Mutating a minibinder against a DUF2087 domain

A protein surface crowded with charges poses a hard chemical problem. Its side chains are already well served by water, so a binder must repay the cost of displacing that water with well-placed partners. The site studied here, on a DUF2087 domain-containing protein from a Bacillota bacterium, mixed glutamates and aspartates with basic residues, exposed loop backbone and small nonpolar patches.

Target sequence: MEKKEKVLQTFMPGGQVKAWPAKLSKQLVILDELARDFELGISYEEKEVNDIIANRYEDYCLVRRMFVDLGFMRRENGVYQLLPEQNWPTYVGEE

Starting binder sequence: SLSPEQEARIKQLLSQVNAADREFRRVMQRLKRLRRQGGSEEAIQEQKREGNELLEQIRALIAELREAGMDPEYVEAYEEQLARFERNLAAQ

The two are predicted to dock like this:
Amino acid sequence: MEKKEKVLQTFMPGGQVKAWPAKLSKQLVILDELARDFELGISYEEKEVNDIIANRYEDYCLVRRMFVDLGFMRRENGVYQLLPEQNWPTYVGEE
Amino acid sequence: SLSPEQEARIKQLLSQVNAADREFRRVMQRLKRLRRQGGSEEAIQEQKREGNELLEQIRALIAELREAGMDPEYVEAYEEQLARFERNLAAQ
């Protein structure tokens, strides 16, 4: 919990991603925060996903790809859906 | 330097501002959907009311962060984001 807050203060001051961390563990903290902008049970077109991410960070393609690759979202037939939080990767070791 | 009590209060306030920030962003998403789908003016105004309430909450939380002793540079970042939110909602 303290580690999450330090990462967010460093890389997401004011809720905007200012820099992308080099370490995956810190990237997962950022991704976890960004994923929370999405709602379960909503189907998103790719442009909607891009627009929502772009409100936080300009490199929306990177984030969108990582969401799918790391298990925050699934993509099927051009449609994105947030996965339940229990499916998301853990960060800063096991909880 | 900040006391343990000040640090604990700042962490609590940051958790609250981040939650309100997420809820506001979801309000903006709903407004965009309502306008795209031809939603009623009543539904749009209700979302705007909810958005304004969240902005007032965020403003109060940022003021509490400043009073609790948060680094002014970080407080400024939250104030800048609040200003962007206010402009975005006003444009709806």
């Amino acid at each position: 919990m303290e580690k999450k807050e330090k990462v967010l203060q460093t890389f997401m001051p004011g809720g905007q991603v200012k820099a992308w961390p080099a370490k995956l563990s810190k990237q997962l903290v950022i991704l976890d925060e960004l994923a929370r902008d999405f709602e379960l049970g909503i189907s998103y077109e790719e442009k909607e996903v891009n627009d929502i991410i772009a409100n936080r960070y300009e490199d929306y393609c990177l984030v969108r790809r990582m969401f799918v690759d790391l298990g925050f979202m699934r993509r099927e037939n051009g449609v994105y859906q947030l996965l339940p939080e229990q499916n998301w990767p853990t960060y800063v070791g096991e909880e | 330097s900040l006391s343990p009590e000040q640090e604990a209060r700042i962490k609590q306030l940051l958790s609250q501002v981040n939650a309100a920030d997420r809820e506001f962003r979801r309000v903006m998403q709903r407004l965009k959907r309502l306008r795209r789908q031809g939603g009623s003016e009543e539904a749009i105004q209700e979302q705007k009311r909810e958005g304004n309430e969240l902005l007032e909450q965020i403003r109060a939380l940022i003021a509490e962060l400043r009073e609790a002793g948060m680094d002014p540079e970080y407080v400024e970042a939250y104030e800048e984001q609040l200003a962007r939110f206010e402009r975005n909602l006003a444009a709806q």

Every structure and binding outcome described here was computed, and none was measured.

The 92-residue binder began with helix 1 lying along the site, presenting several arginines to the target's acidic side chains and backbone. Helix 3 rested against the target's Q9 and the loop from P13 to Q16. Each design was made from the baseline, meaning the best binder so far, and compared with it.

In comparison to the starting binder, the design carrying Q29->N showed a predicted gain in affinity. Like the glutamine, this asparagine in helix 1 hydrogen-bonded to the backbone of target D37 and packed against target I52. Nearby, binder R26 came to rest on target D37, and binder R33 gained a hydrogen bond to the backbone of target S43. The shorter amide may have let the helix settle closer. This design became the baseline.

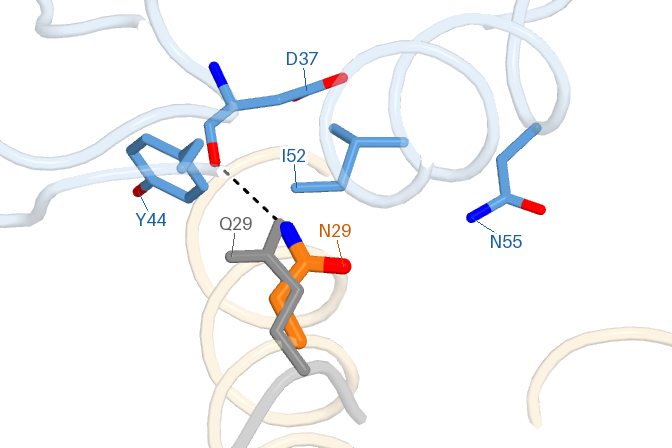
Q29->N beside target D37, Y44, I52 and N55, with the old side chain in gray, the new one in orange and target residues in blue. Only one of the repeated predictions is pictured each time, with dashes for its possible hydrogen bonds; only those that persist from model to model count as bonds in the text.

For the E7->R variant, the modelled strength of binding shrank. Neither side chain at this helix 1 position made lasting contact with the target, so the interface offered no explanation. The mutation was dropped.

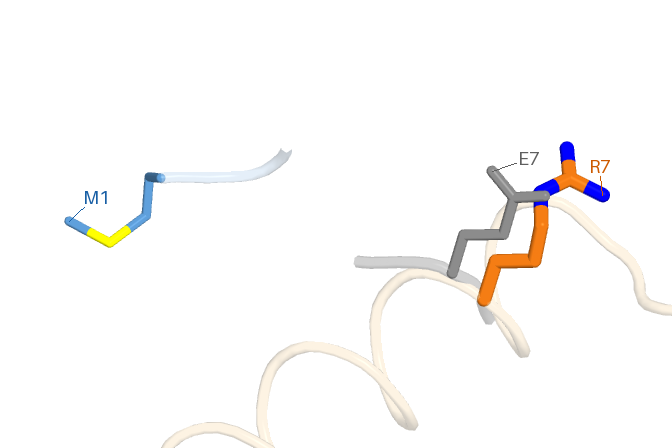
E7->R, shown with target M1.

With Y74->L and E86->K in place, predicted binding rose. Both lay in helix 3. The tyrosine had packed against target Q9, whereas the leucine only grazed Q9 and P13, and position 86 had no steady partner before or after. The contacts did not account for the gain, and neither mutation could be credited alone. Both entered the baseline.

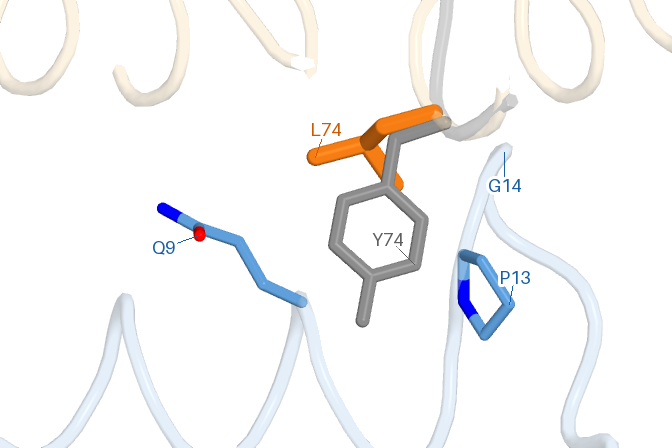
Y74->L near target Q9, P13 and G14.

Relative to the baseline, the binder carrying Q81->E showed essentially no change in computed affinity. The helix 3 glutamine had only brushed target G14 and Q16. The glutamate packed against Q16 and hydrogen-bonded to it, but binder R25 lost its own hydrogen bond to that residue. One interaction seemed to have been traded for another, and Q81 was retained.

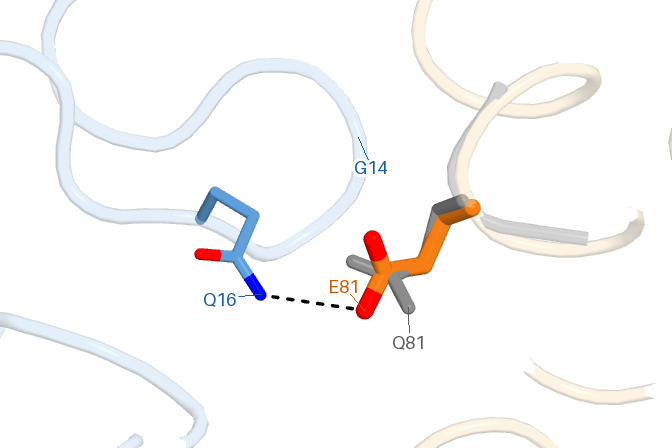
Q81->E beside target G14 and Q16.

For the R30->H variant, the predicted strength of binding shrank sharply. The helix 1 arginine had formed a salt bridge with E39 in a target loop, while histidine found no steady partner. Binder R26 also slipped off target D37, although binder Q81 gained packing on target Q16. Being shorter and mostly uncharged at neutral pH, histidine probably could not replace the ion pair. The arginine stayed.

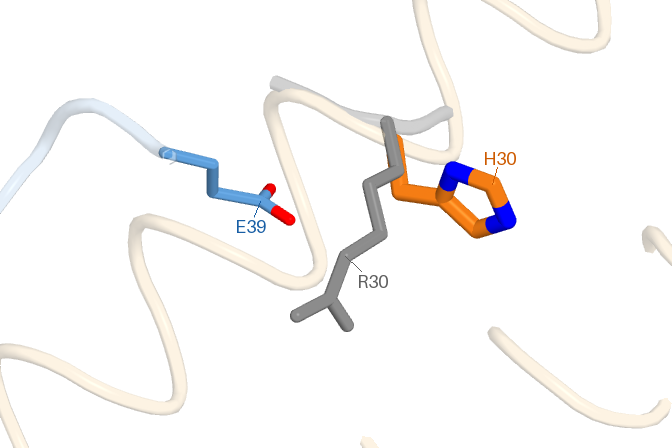
R30->H, shown with target E39.

With R22->F in place, modelled binding fell steeply. This helix 1 arginine had paired with target E33 and lain against target R36. The ring touched both but could form no salt bridge. Other contacts went too: binder L14 with target Q9, binder R25 with the backbone of target N55, and binder R26 with target D37. Such scattered losses suggested that the whole helix had been disturbed, and the mutation was rejected.

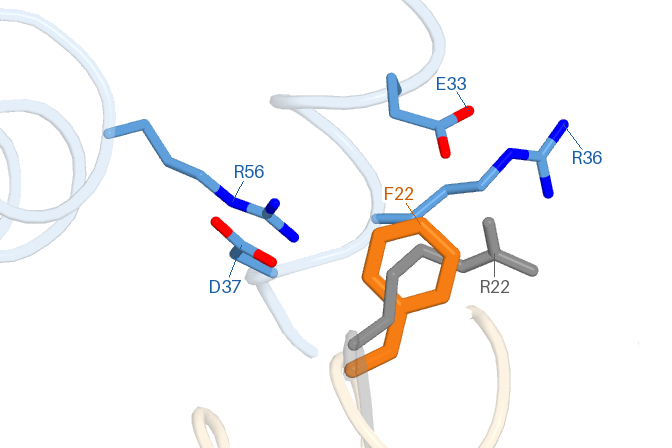
R22->F among target E33, R36, D37 and R56.

Compared with the baseline, the binder carrying R22->K showed a large loss of predicted affinity. Lysine preserved both the salt bridge to target E33 and the packing on target R36, though binder R26 again lost touch with target D37. Positive charge alone therefore seemed insufficient. Arginine's broad, flat guanidinium group may have fitted in a way that neither an amine nor a phenyl ring could, and R22 was kept.

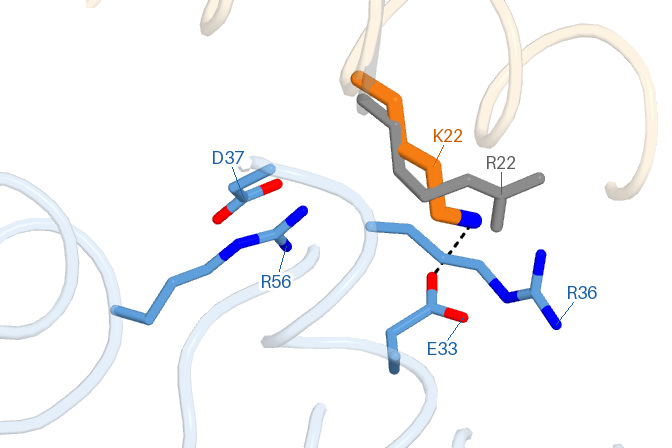
R22->K among target E33, R36, D37 and R56.

For the R36->K variant, the computed strength of binding held roughly steady. The binder's arginine, far along helix 1, had formed a salt bridge with target E48, and the lysine made no lasting contact. That bridge was apparently dispensable, perhaps because binder R33 also paired with E48. The baseline was unchanged.

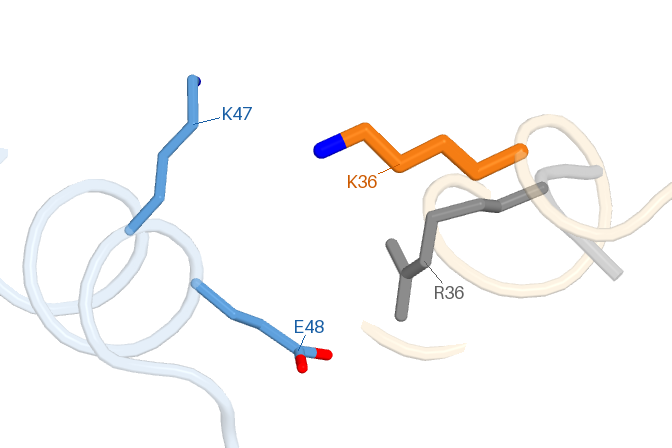
Binder R36->K near target K47 and E48.

With N18->R in place, predicted binding rose. The helix 1 asparagine had scarcely reached target L8 and E33, whereas arginine packed on L8 and formed a salt bridge with target E5. Binder R26 gained a hydrogen bond to the backbone of target F38, while binder R22 lost its bridge to target E33 and sat near the like charge of target R36. The added reach, with a nonpolar stem and a charged tip, plausibly outweighed those costs. R18 joined the baseline.

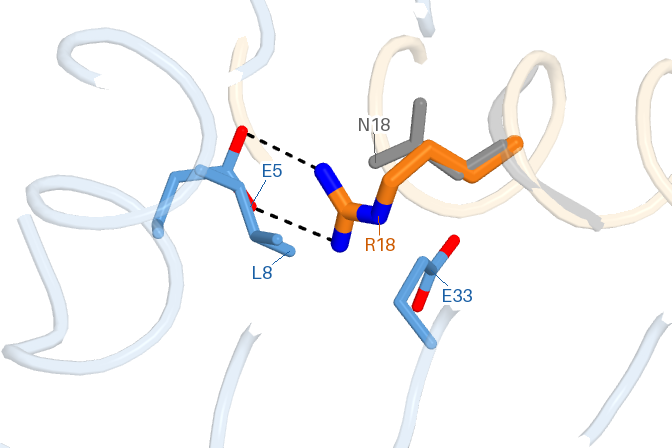
N18->R beside target E5, L8 and E33.

Against this baseline, the binder carrying L14->E showed a large loss of modelled affinity. The helix 1 leucine had packed against target Q9. Glutamate instead formed a salt bridge with target K18 in an altered pose. A carboxylate is costly to strip of water, and the new ion pair probably did not make up for the lost packing. Leucine was retained.

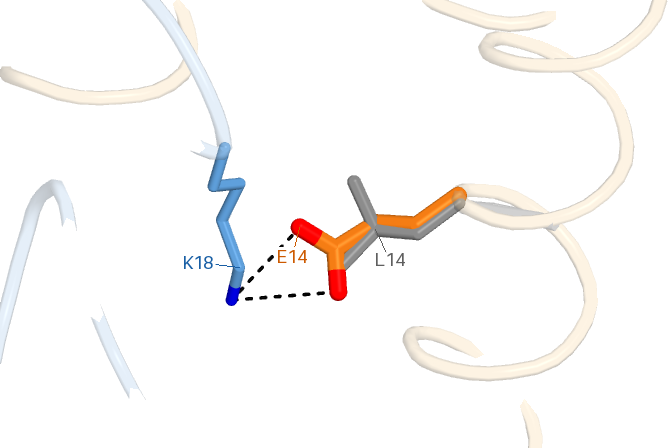
L14->E with target K18, the old binder overlaid on the new pose.

For the variant with D21->E and A77->N, the predicted strength of binding shrank greatly. In helix 1, the aspartate's salt bridge to target R56 disappeared, although glutamate carried the same charge. In helix 3, alanine had packed on target P13, while asparagine only skimmed P13 and G14. Binder R26 also lost its bond to the backbone of target F38. Either larger side chain might have spoiled a close fit, but their effects could not be separated. Both were discarded.

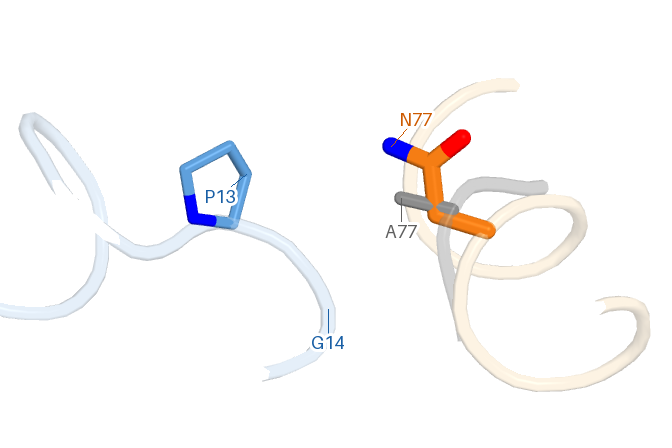
A77->N beside target P13 and G14.

With K11->S in place, computed binding stayed about level. In this baseline the lysine, early in helix 1, made only glancing contact with target E2, and serine did little more with target E5. There seemed to be little to lose here, and the mutation was not adopted.

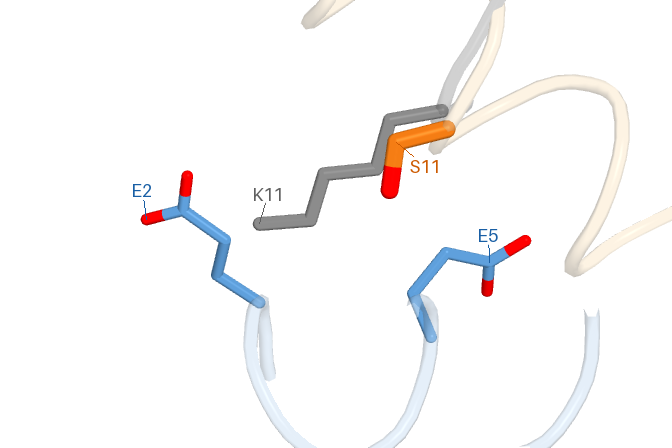
K11->S near target E2 and E5.

In comparison to the baseline, the binder carrying R33->F showed a severe loss of predicted affinity. The helix 1 arginine had linked the backbone of target S43, by a hydrogen bond, with target E48, by a salt bridge. Phenylalanine could supply neither and made no steady contact. Binder N29 also lost its bond to the backbone of target D37, suggesting that the arginine had anchored this part of the helix. R33 stayed.

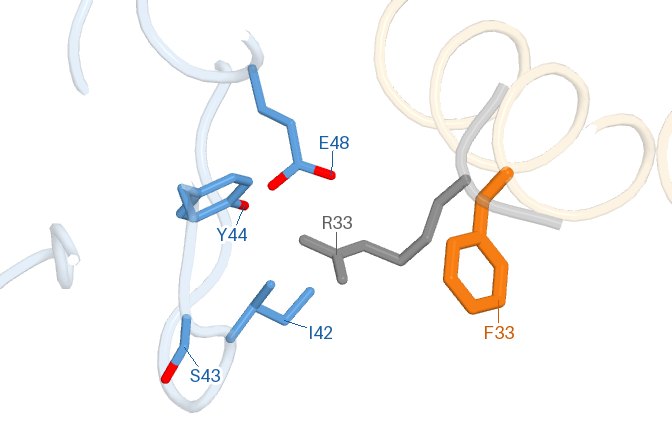
R33->F near target I42, S43, Y44 and E48.

For the variant with R18->L and Y78->D, the modelled strength of binding shrank. Leucine still packed on target L8 but gave up the salt bridge to target E5. In helix 3, the tyrosine had covered target G14, which aspartate hardly reached. Binder R22 regained its bridge to target E33 and binder Q81 packed on G14, evidently without making up the difference. Either mutation could have caused the decline, and neither was kept.

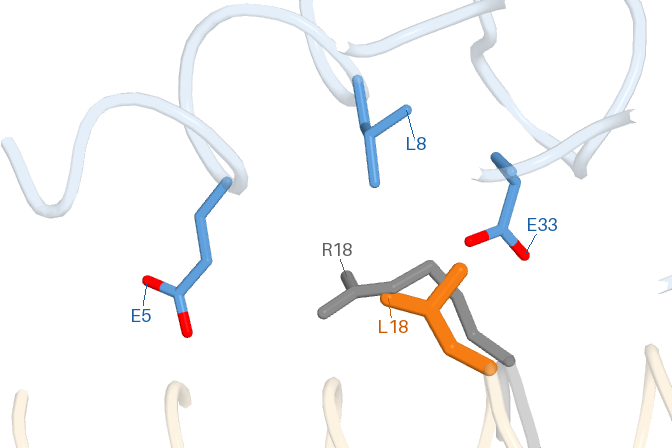
R18->L beside target E5, L8 and E33.

With K11->H in place, predicted binding stayed essentially level. Histidine packed against target E5, replacing the lysine's faint contact with target E2. Together with the serine result, this suggested a tolerant position at the rim of the interface. Lysine remained in the baseline.

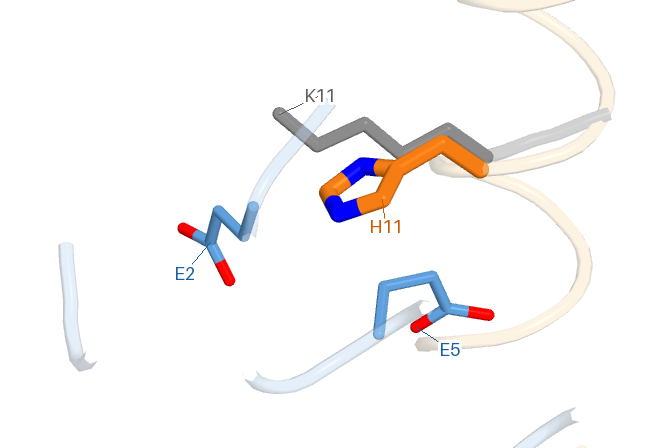
K11->H near target E2 and E5.

Relative to the baseline, the binder carrying R26->K and N29->F showed a gain in computed affinity. The lysine kept the arginine's hydrogen bond to the backbone of target R36 and its packing on target E39, lost the bond to the F38 backbone, and added packing on D37. Phenylalanine gave up the asparagine's bond to the D37 backbone but lay against target Y44 and E48 as well as I52. Binder R22 recovered its bridge to target E33, while binder D21 came near the like charge of target D37. Covering the nonpolar patch was a plausible source of the gain, though neither mutation was tested alone. Both were carried forward.

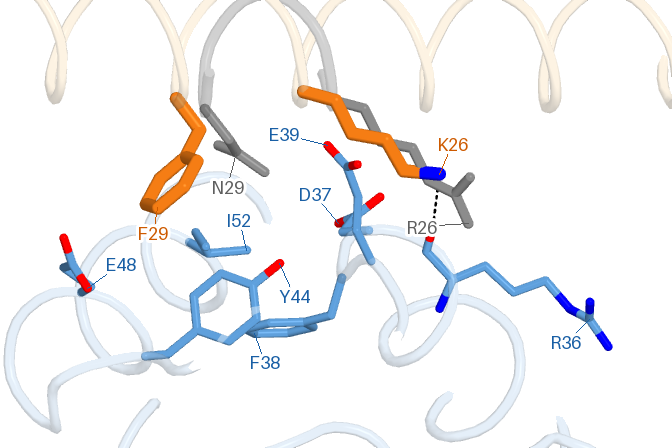
R26->K and N29->F among target R36, D37, F38, E39, Y44, E48 and I52.

For the R30->N variant, the predicted strength of binding shrank. The salt bridge to target E39 vanished, and binder K26 lost its hydrogen bond to the backbone of target R36. As with histidine, a shorter, neutral side chain seemed unable to hold this loop, so arginine was retained.

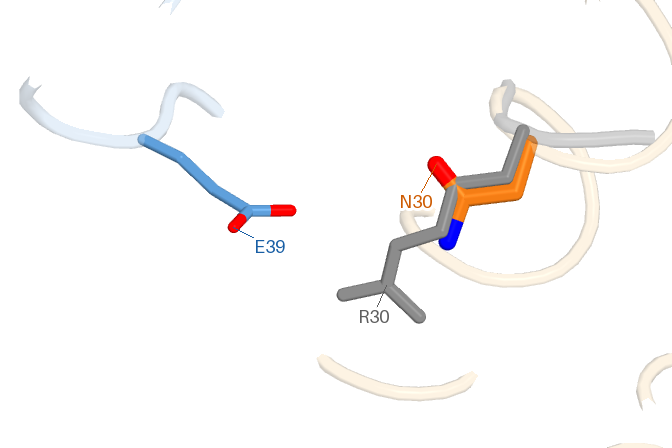
R30->N, shown with target E39.

The best design overall thus carried N18->R, R26->K, Q29->F, Y74->L and E86->K. It was predicted to bind far better than the starting binder, with a confidently modelled interface.

Final binder sequence: SLSPEQEARIKQLLSQVRAADREFRKVMFRLKRLRRQGGSEEAIQEQKREGNELLEQIRALIAELREAGMDPELVEAYEEQLARFKRNLAAQ

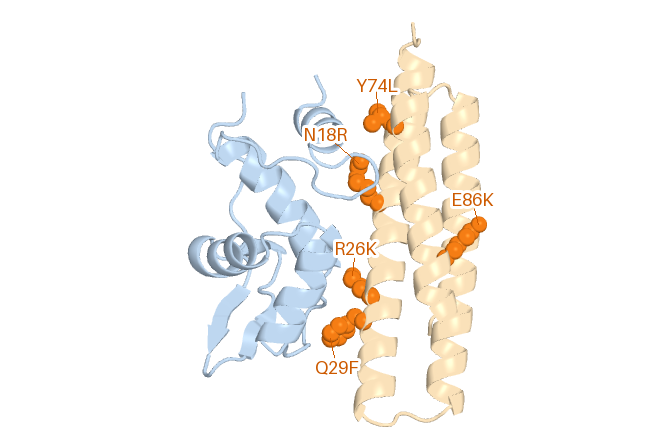
The final complex, with the target in pale blue, the binder in pale orange and side chains that differ from the start as orange spheres.

For this target, the predictions favored a helix presenting long, positive side chains to the acidic surface. Arginine was preferred at binder position 18, facing target E5, L8 and E33; at 22, facing E33 and R36; at 30, facing E39; and at 33, facing E48 and the S43 backbone. Binder positions 11 and 36 tolerated the substitutions tried.

Among those charges, the predictions favored nonpolar packing by binder L14 on target Q9 and by binder F29 on target Y44 and I52, the latter alongside K26. With less certainty, because they were changed only in pairs, they supported binder D21 opposite target R56, and binder L74, A77 and Y78 against the target's P13 and G14. The changes to avoid were an acid at binder position 14, short neutral residues at 30, phenylalanine at 22 or 33, and even the charge-conserving lysine at 22. A new salt bridge was not enough to improve predicted binding unless the side chain also suited its surroundings.